Side-chain replacements in an antibody against a Nitrososphaerota solute-binding protein

A lysine on one of the target's helices stood out at this site, surrounded by acidic side chains from the starting antibody. The target was a solute-binding protein family 3/N-terminal domain-containing protein from Nitrososphaerota, possibly a single domain of it, and the binder was an antibody Fv. All structures and outcomes here were predicted by a model, and none was measured.

Target sequence: MGIASAAEYIDFFVNLNMGENVPLISFVNNEKMVLKQKLENKNIPKEPLKKGIEILEQLAKEISEMGQDKVIEKYQK

Starting antibody: VH: QVQLVQSGAEVKKPGASVKVSCKASGYSIIAFGIHWVRQAPGQGLEWMGYIEELDSETKYNEKFKGKATMTSDTSASTAYMELSSLRSDDTAVYYCARSGLTIPVMLYWGQGTTVTVSS VL: DIVMTQSPSTLSASVGDRVTITCKASQSVSTKLAWYQQKPGKAPKLLISDASKLLSGVPSRFSGSGSGTEFTLTISSLQPDDFATYFCQQLYSPPYTFGQGTKLEIK

Predicted structure:
């Protein structure tokens, strides 16, 4: 199915060394915002977008509860 | 680890078509952008276009409109590029590469598919 | 289309040398510039994104700088593994054009 996994978002964040400029939560929230904006497009399937938003919401929750470093550890093993 | 595995080398005659596949393995990463890049023998890299697998949005380099058709099969985690009306100057290595949704940087690359067009 | 021009096209250098490769854009691309390394028979490998951000695992002897229309890739002390062709790519607006490449050869 055409949606990125939580591990895939973490993999991009780590490999592109994004943490030098932005915290992980900022990246996750930006990706979520983009998917929410795409949800307004009547010409594309909504269910992959909704699933992607759920994944990013869960990531945001985990970051809040465990902190960025533990979330990265969780998804990179 | 994300891997992009492309279909094997092709030898074609002028006027034929070819369809190159690019399959993602490891984590399922079919929601991100897949770019196609051409490299003719001894030459540099040319960006051909991308397809965004989440919504099938495509953007073509104008140079390749009508030559290349990019599609995806989300159930197979596979992107395709079809080249039509092949000519000898279409001989090249064709790469797929994966970018993020909002980050068009091509982080993961396929191994390349050599297409040779000769009479 | 935004034209990316690299200089030099070919660069001969010795191990230990400091080398600089320049990439110029025909119009501003902000900081949306990537650098790739390619060895014969292999796919390109991303080294630097956003003009200056080194990818995880890339040796610290590599650095990038610039914004707008002029960008540089620097290797502070050339190693044997660094002999390859280097490409810049603008990621500001489609088509995401590449520079023509710089072949870095052993002297």
């Amino acid at each position: 199915m055409g949606i990125a996994s939580a591990a895939e978002y973490i993999d991009f964040f780590v490999n592109l060394n994004m943490g030098e400029n932005v915290p992980l939560i900022s990246f996750v929230n930006n990706e979520k915002m983009v998917l929410k904006q795409k949800l307004e497009n009547k010409n594309i399937p909504k269910e992959p977008l909704k699933k992607g938003i759920e994944i990013l919401e869960q990531l945001a929750k985990e970051i809040s509860e465990m902190g960025q470093d533990k979330v990265i550890e969780k998804y990179q093993k | 680890q994300v891997q992009l595995v492309q279909s094997g080398a092709e030898v074609k005659k002028p006027g034929a078509s070819v369809k190159v596949s690019c399959k993602a393995s490891g984590y399922s990463i079919i929601a991100f952008g897949i770019h196609w890049v051409r490299q003719a023998p001894g030459q540099g890299l040319e960006w051909m276009g991308y397809i965004e697998e989440l919504d099938s949005e495509t953007k073509y380099n104008e140079k390749f409109k009508g030559k290349a058709t990019m599609t995806s099969d989300t159930s197979a985690s596979t992107a395709y590029m079809e080249l039509s009306s092949l000519r000898s100057d279409d001989t090249a290595v064709y790469y797929c590469a994966r970018s993020g949704l909002t980050i068009p940087v091509m982080l993961y690359w396929g191994q390349g598919t050599t297409v040779t067009v000769s009479s | 289309d935004i034209v990316m021009t690299q200089s030099p096209s070919t660069l001969s250098a010795s191990v230990g040398d400091r080398v600089t490769i320049t990439c110029k854009a025909s119009q501003s691309v902000s900081t949306k510039l990537a650098w790739y390394q390619q060895k014969p028979g292999k796919a390109p490998k991303l080294l630097i994104s956003d003009a200056s951000k080194l990818l995880s695992g890339v040796p610290s002897r590599f650095s990038g700088s610039g914004s707008g229309t002029e960008f540089t890739l620097t290797i502070s002390s050339l190693q044997p593994d660094d002999f390859a062709t280097y490409f810049c790519q603008q990621l500001y607006s489609p088509p995401y054009t590449f520079g023509q490449g710089t072949k870095l050869e052993i002297k």

Numbering runs sequentially along each chain rather than by an antibody scheme. Each variant was compared with the parent sequence, meaning the best design up to that point.

Heavy-chain I30W/L107W replaced an isoleucine lying against target Gly2 and a leucine touching target Phe12 and Asn15. The variant underperformed in silico and could not be placed reliably on the target. The added bulk may have crowded the interface, though neither tryptophan could be blamed individually.

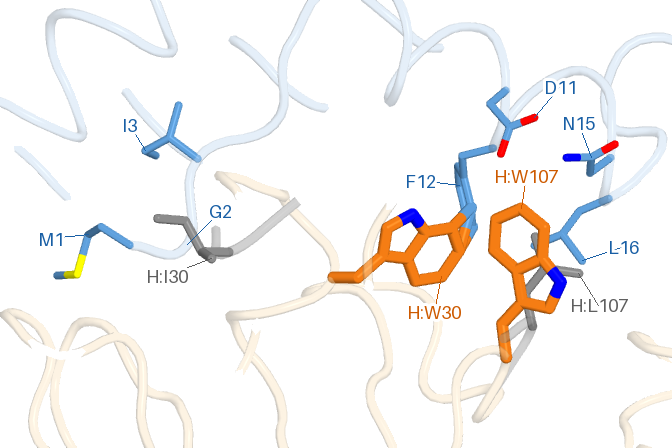
Heavy-chain I30W/L107W near target Gly2, Phe12 and Asn15, with old side chains in gray, new ones in orange and target residues in blue. Dashes in these pictures mark polar contacts in a single prediction; the discussion ignores those that don't recur across predictions.

Heavy-chain Y27F/light-chain L55Y altered residues resting on target Ala7 and Leu16, respectively. Predicted affinity was lower. No dependable pose emerged, so it was unclear whether the missing hydroxyl or the larger light-chain residue was responsible.

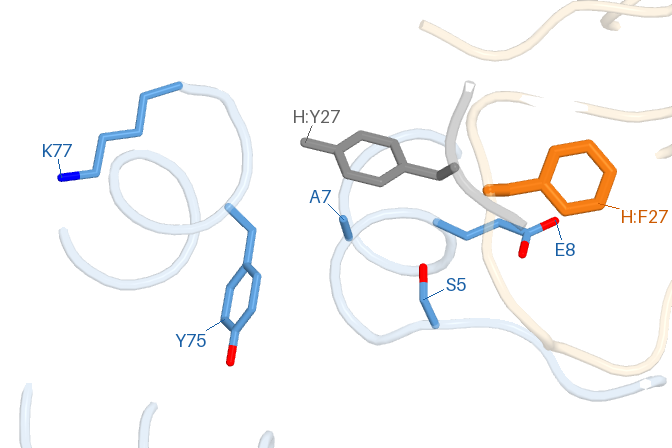
Heavy-chain Y27F, overlaid on the parent's pose, near target Ser5, Ala7 and Glu8.

In heavy-chain Y108F/light-chain K53I, the old tyrosine touched target Phe12 and hydrogen-bonded to Asp11 and Asn15, while the lysine hydrogen-bonded to target Asn21. The pair was predicted to be neutral. Phenylalanine kept the Phe12 contact, isoleucine only grazed the target, and those hydrogen bonds disappeared. They may have been worth little, as often happens where water can substitute for a partner.

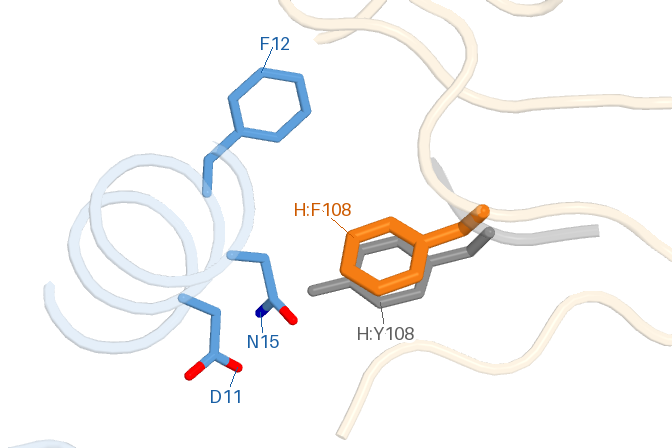
Heavy-chain Y108F beside target Asp11, Phe12 and Asn15.

Heavy-chain L54S shortened a CDR-H2 leucine that sat against target Pro48 and Leu49. Predicted affinity was essentially unchanged. Serine hardly reached the target, and heavy-chain Thr102 lost its packing against target Glu31, but heavy-chain Ile30 now met Pro48, perhaps compensating.

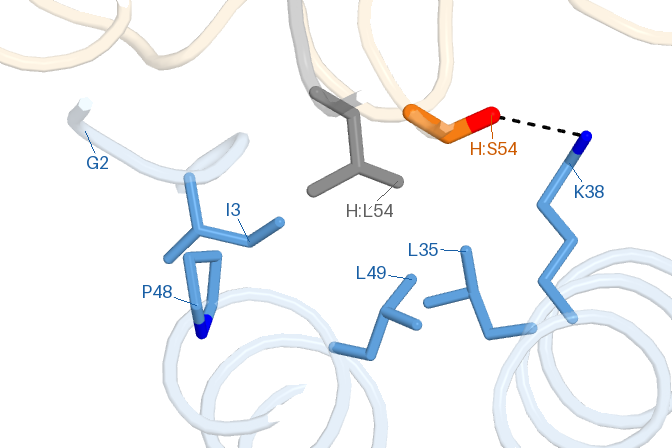
Heavy-chain L54S near target Lys38, Pro48 and Leu49.

Heavy-chain Y108N/light-chain S56N replaced the tyrosine bonded to target Asp11 and Asn15, along with a serine whose backbone hydrogen-bonded to that of Asn15. The variant came out level in the prediction. Heavy-chain Asn108 merely brushed target Phe12, while light-chain Asn56 kept the backbone bond, presumably because that bond needs no particular side chain.

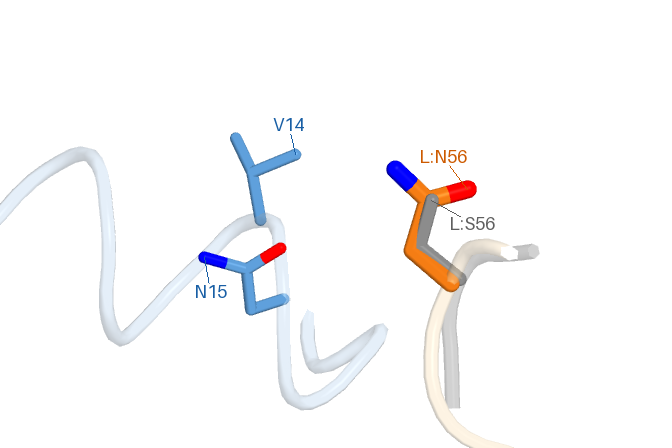
Light-chain S56N beside target Val14 and Asn15.

Heavy-chain I30Y put an aromatic ring in place of the CDR-H1 isoleucine next to target Gly2. It performed about as well as the parent sequence in silico. The tyrosine only skimmed target Pro48, suggesting that the ring found little to pack against. The starting antibody remained the parent sequence.

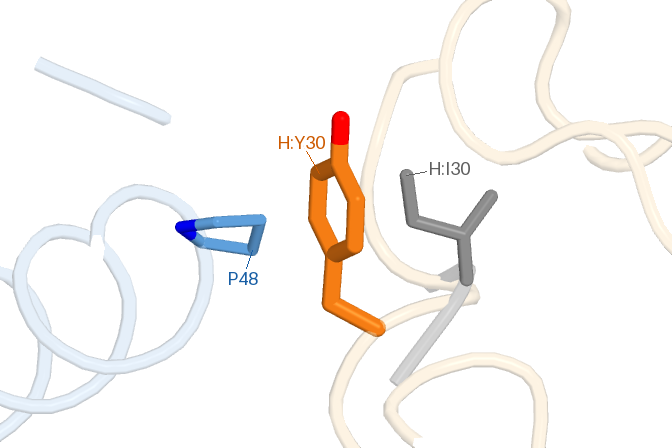
Heavy-chain I30Y near target Pro48, with the parent overlaid on the variant's pose.

Heavy-chain A31Y/L54V enlarged an alanine touching target Ile3 and Ala4 and trimmed the leucine on target Pro48 and Leu49. This variant came out ahead in the prediction and became the parent sequence. Tyr31 lay against target Tyr9, Gly52 and Ile55 and hydrogen-bonded to the backbone of Pro48 and Gly52. Val54 kept the leucine's partners and added target Lys38. Glycine leaves room on a helix surface for a ring to approach the backbone, which plausibly suited tyrosine, although neither replacement was tested alone.

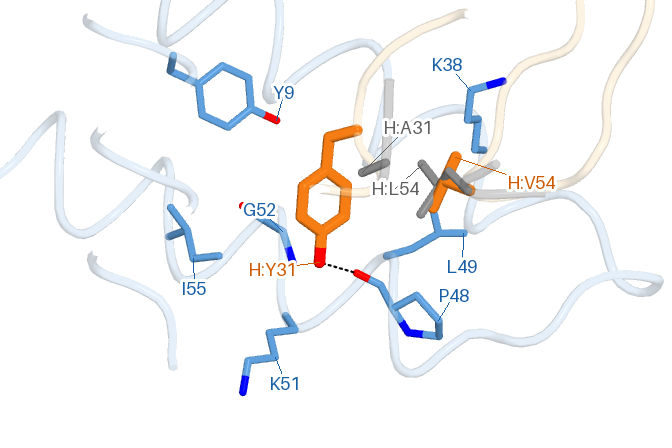
Heavy-chain A31Y/L54V among target Tyr9, Lys38, Pro48, Leu49 and Gly52.

Heavy-chain I30L/S99L changed an isoleucine that now rested on target Pro48 and a CDR-H3 serine at the edge of target Phe12. Predicted affinity was far lower, and no trustworthy pose was found. Leucine may have been too large for position 99, but its effect could not be separated from that at position 30.

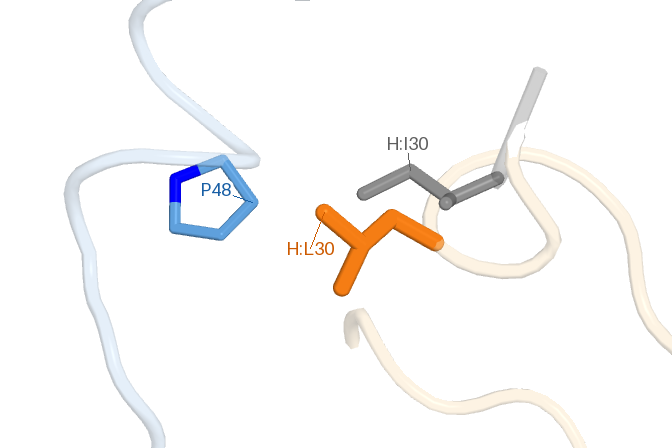
Heavy-chain I30L, overlaid on the parent's pose, beside target Pro48.

Heavy-chain F32M/S99G replaced the same serine and a phenylalanine nestled against target Glu8, Tyr9 and Phe12. The pair was predicted to be strongly deleterious, leaving the binding geometry uncertain. Trading a rigid ring for a flexible chain while adding a glycine may have loosened both loops.

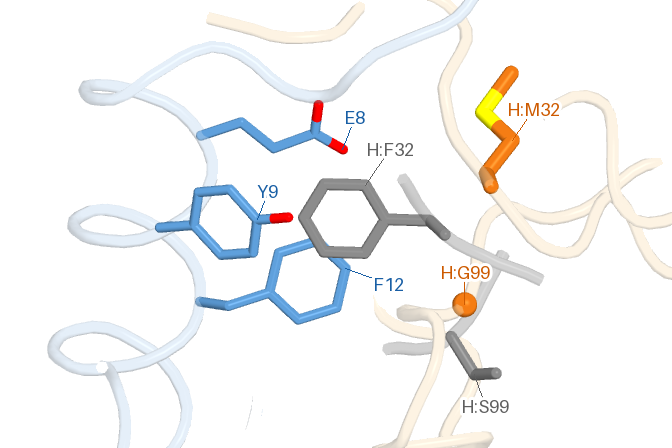
Heavy-chain F32M/S99G near target Glu8, Tyr9 and Phe12.

Light-chain L55V shortened a CDR-L2 leucine in contact with target Asn15 and Leu16. It outperformed the parent sequence in silico and was carried forward. Valine itself made only glancing contact, but neighboring light-chain Leu54 gained a backbone hydrogen bond to target Asn17, and heavy-chain Tyr31 reached target Ser5. The smaller side chain may have let the antibody settle differently, with no single contact clearly responsible.

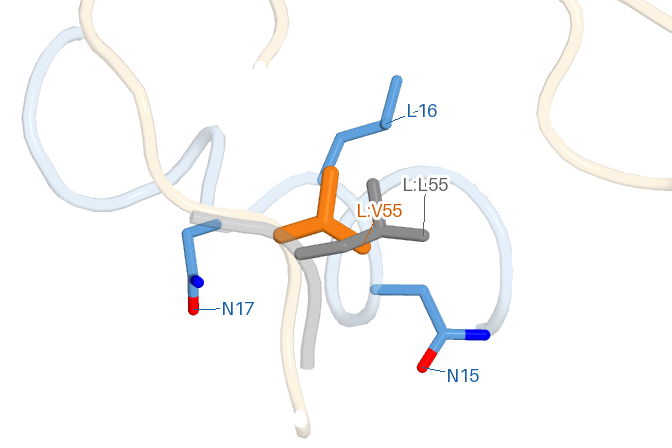
Light-chain L55V beside target Asn15, Leu16 and Asn17.

Heavy-chain V54I added a carbon to the valine lying on target Lys38, Pro48 and Leu49. The replacement was predicted to be neutral and was not kept. Isoleucine touched the same residues, consistent with a tolerant position. The bond from light-chain Leu54 to target Asn17 vanished without evident cost, so it probably did not explain the preceding gain by itself.

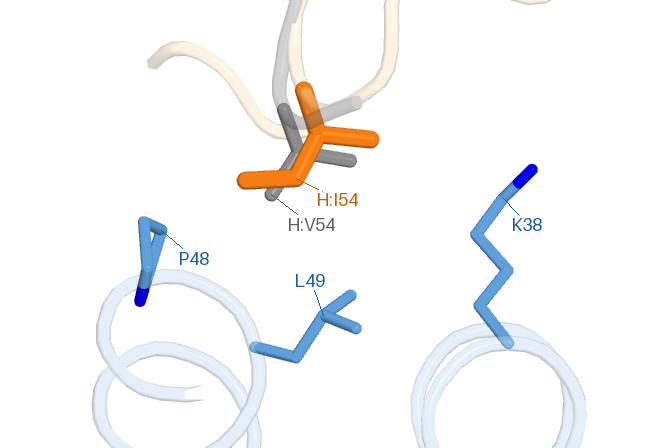
Heavy-chain V54I near target Lys38, Pro48 and Leu49.

Heavy-chain F32K/Y108V removed the ring against target Glu8, Tyr9 and Phe12, together with the tyrosine hydrogen-bonded to target Asn15. The variant came out far behind in the prediction. Neither new residue held a stable contact, and hydrogen bonds involving the backbone were lost at heavy-chain Tyr31 and Thr102. Since earlier variants had tolerated changes at position 108, the likelier cause was a charged lysine replacing the ring at position 32.

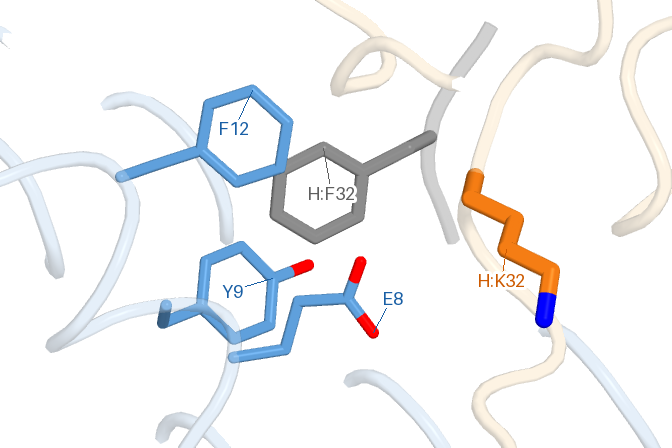
Heavy-chain F32K beside target Glu8, Tyr9 and Phe12.

Heavy-chain E52F exchanged a CDR-H2 glutamate, salt-bridged to target Lys38, for a hydrophobic ring. Predicted affinity was higher, and the replacement joined the parent sequence. Phenylalanine scarcely touched the lysine, so the contacts did not explain the gain. With heavy-chain Asp55 and Glu57 also pairing with Lys38, the glutamate may have been redundant and costly to hold among like charges.

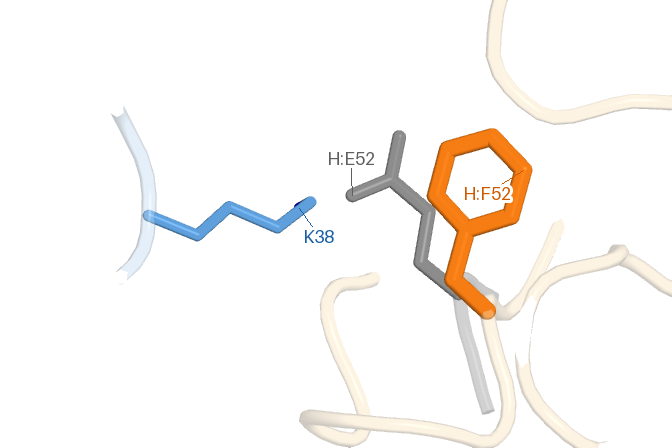
Heavy-chain E52F next to target Lys38.

Heavy-chain L107D/light-chain K53T replaced the leucine on target Phe12 and Asn15 and a lysine that by then simply leaned on target Asn21. The pair was predicted to be beneficial and was retained. Asp107 still touched Phe12, while Thr53 met target Asn17 and Glu20 and hydrogen-bonded to Asn21. Elsewhere, heavy-chain Tyr31 picked up target Ser5 and Tyr9, as heavy-chain Phe32 lost Tyr9. A short hydroxyl-bearing residue may have suited the polar patch around Asn21, though the gain could be assigned only to the pair.

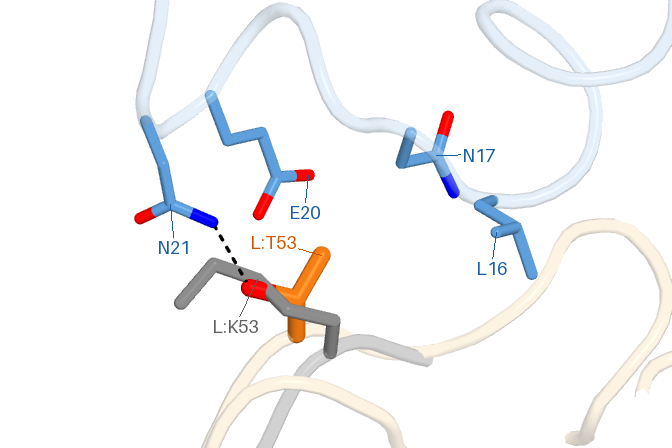
Light-chain K53T among target Asn17, Glu20 and Asn21.

In heavy-chain T102W/light-chain S49M, the old threonine fitted against target Asn30, Glu31 and Val34, bonding to Glu31 through both side chain and backbone, while the framework serine hardly reached target Leu16. The variant underperformed in silico. Methionine gained contact with target Leu16 and Met18, and tryptophan with target Phe27, but the side-chain bond to Glu31 was gone and heavy-chain Ile103 lost target Phe12 and Phe27. The larger residues may have displaced a well-seated CDR-H3.

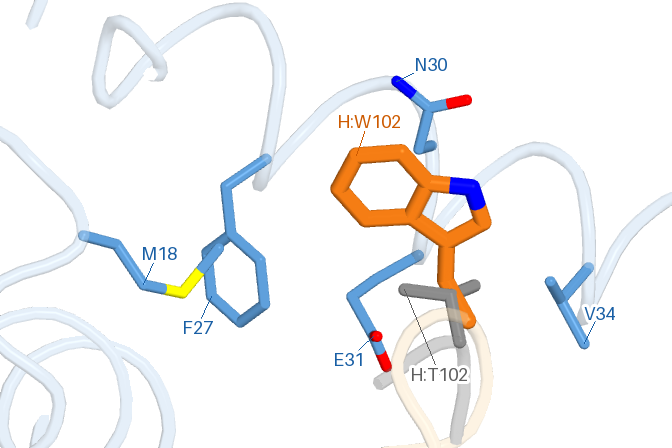
Heavy-chain T102W near target Phe27, Asn30, Glu31 and Val34.

Heavy-chain D55R/R98K changed an aspartate that touched target Ile44 and paired with Lys38, plus an arginine salt-bridged to target Glu8. Predicted affinity was much lower, and the complex could not be modelled with confidence. Repulsion between the new arginine and Lys38 was a plausible cause, but lysine at position 98 might also have paired less well with Glu8.

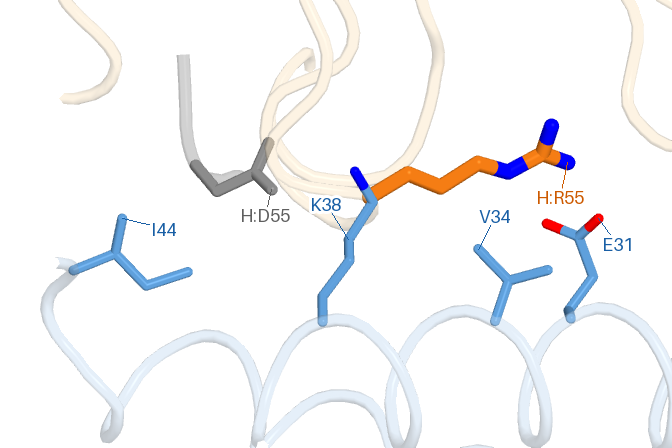
Heavy-chain D55R, overlaid on the parent's pose, near target Lys38 and Ile44.

Heavy-chain T102S removed a methyl group from the threonine against target Asn30, Glu31 and Val34. The prediction showed no real change, and the parent sequence stood. Serine gave up the packing but preserved the hydrogen bonding to Glu31, suggesting that the hydroxyl mattered more than the methyl.

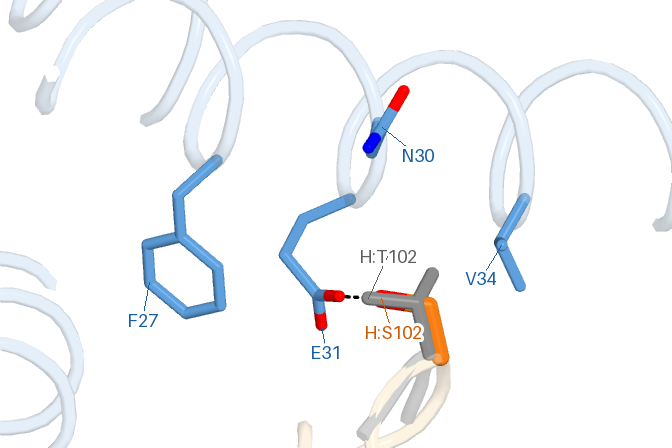
Heavy-chain T102S beside target Asn30, Glu31 and Val34.

The best design overall carried heavy-chain A31Y/E52F/L54V/L107D and light-chain K53T/L55V. It came out far ahead of the starting antibody in the prediction, with a confidently modelled interface.

Final sequence: VH: QVQLVQSGAEVKKPGASVKVSCKASGYSIIYFGIHWVRQAPGQGLEWMGYIFEVDSETKYNEKFKGKATMTSDTSASTAYMELSSLRSDDTAVYYCARSGLTIPVMDYWGQGTTVTVSS VL: DIVMTQSPSTLSASVGDRVTITCKASQSVSTKLAWYQQKPGKAPKLLISDASTLVSGVPSRFSGSGSGTEFTLTISSLQPDDFATYFCQQLYSPPYTFGQGTKLEIK

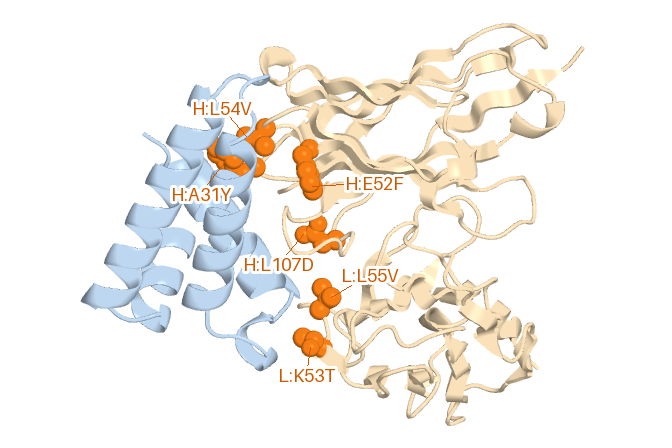
The whole final complex, with the target in pale blue, the antibody in pale orange and side chains that differ from the start as orange spheres.

Against this target, the predictions favored aromatic residues in CDR-H1: heavy-chain Tyr31 reaching the target backbone at Pro48 and Gly52, and heavy-chain Phe32 against target Glu8 and Phe12. In CDR-H3, they favored a small hydroxyl-bearing residue at position 102 for target Glu31, flanked by hydrophobic heavy-chain Leu101 and Ile103 covering target Val34, Leu35, Phe12, Met18 and Phe27. The best design also matched charges, with heavy-chain Asp55 and Glu57 facing target Lys38 and heavy-chain Arg98 facing target Glu8, although phenylalanine was preferred to a further acid at heavy-chain position 52. Along the target stretch from Asn15 to Asn21, the favored light chain had compact residues at positions 53 and 55 and made backbone hydrogen bonds.

Heavy-chain positions 54 and 108 appeared to tolerate varied side chains. The changes to avoid, each inferred from paired replacements, were losing the ring of heavy-chain Phe32, replacing heavy-chain Ser99, disturbing heavy-chain Asp55 and Arg98 together, and putting tryptophan at heavy-chain position 102 or 107.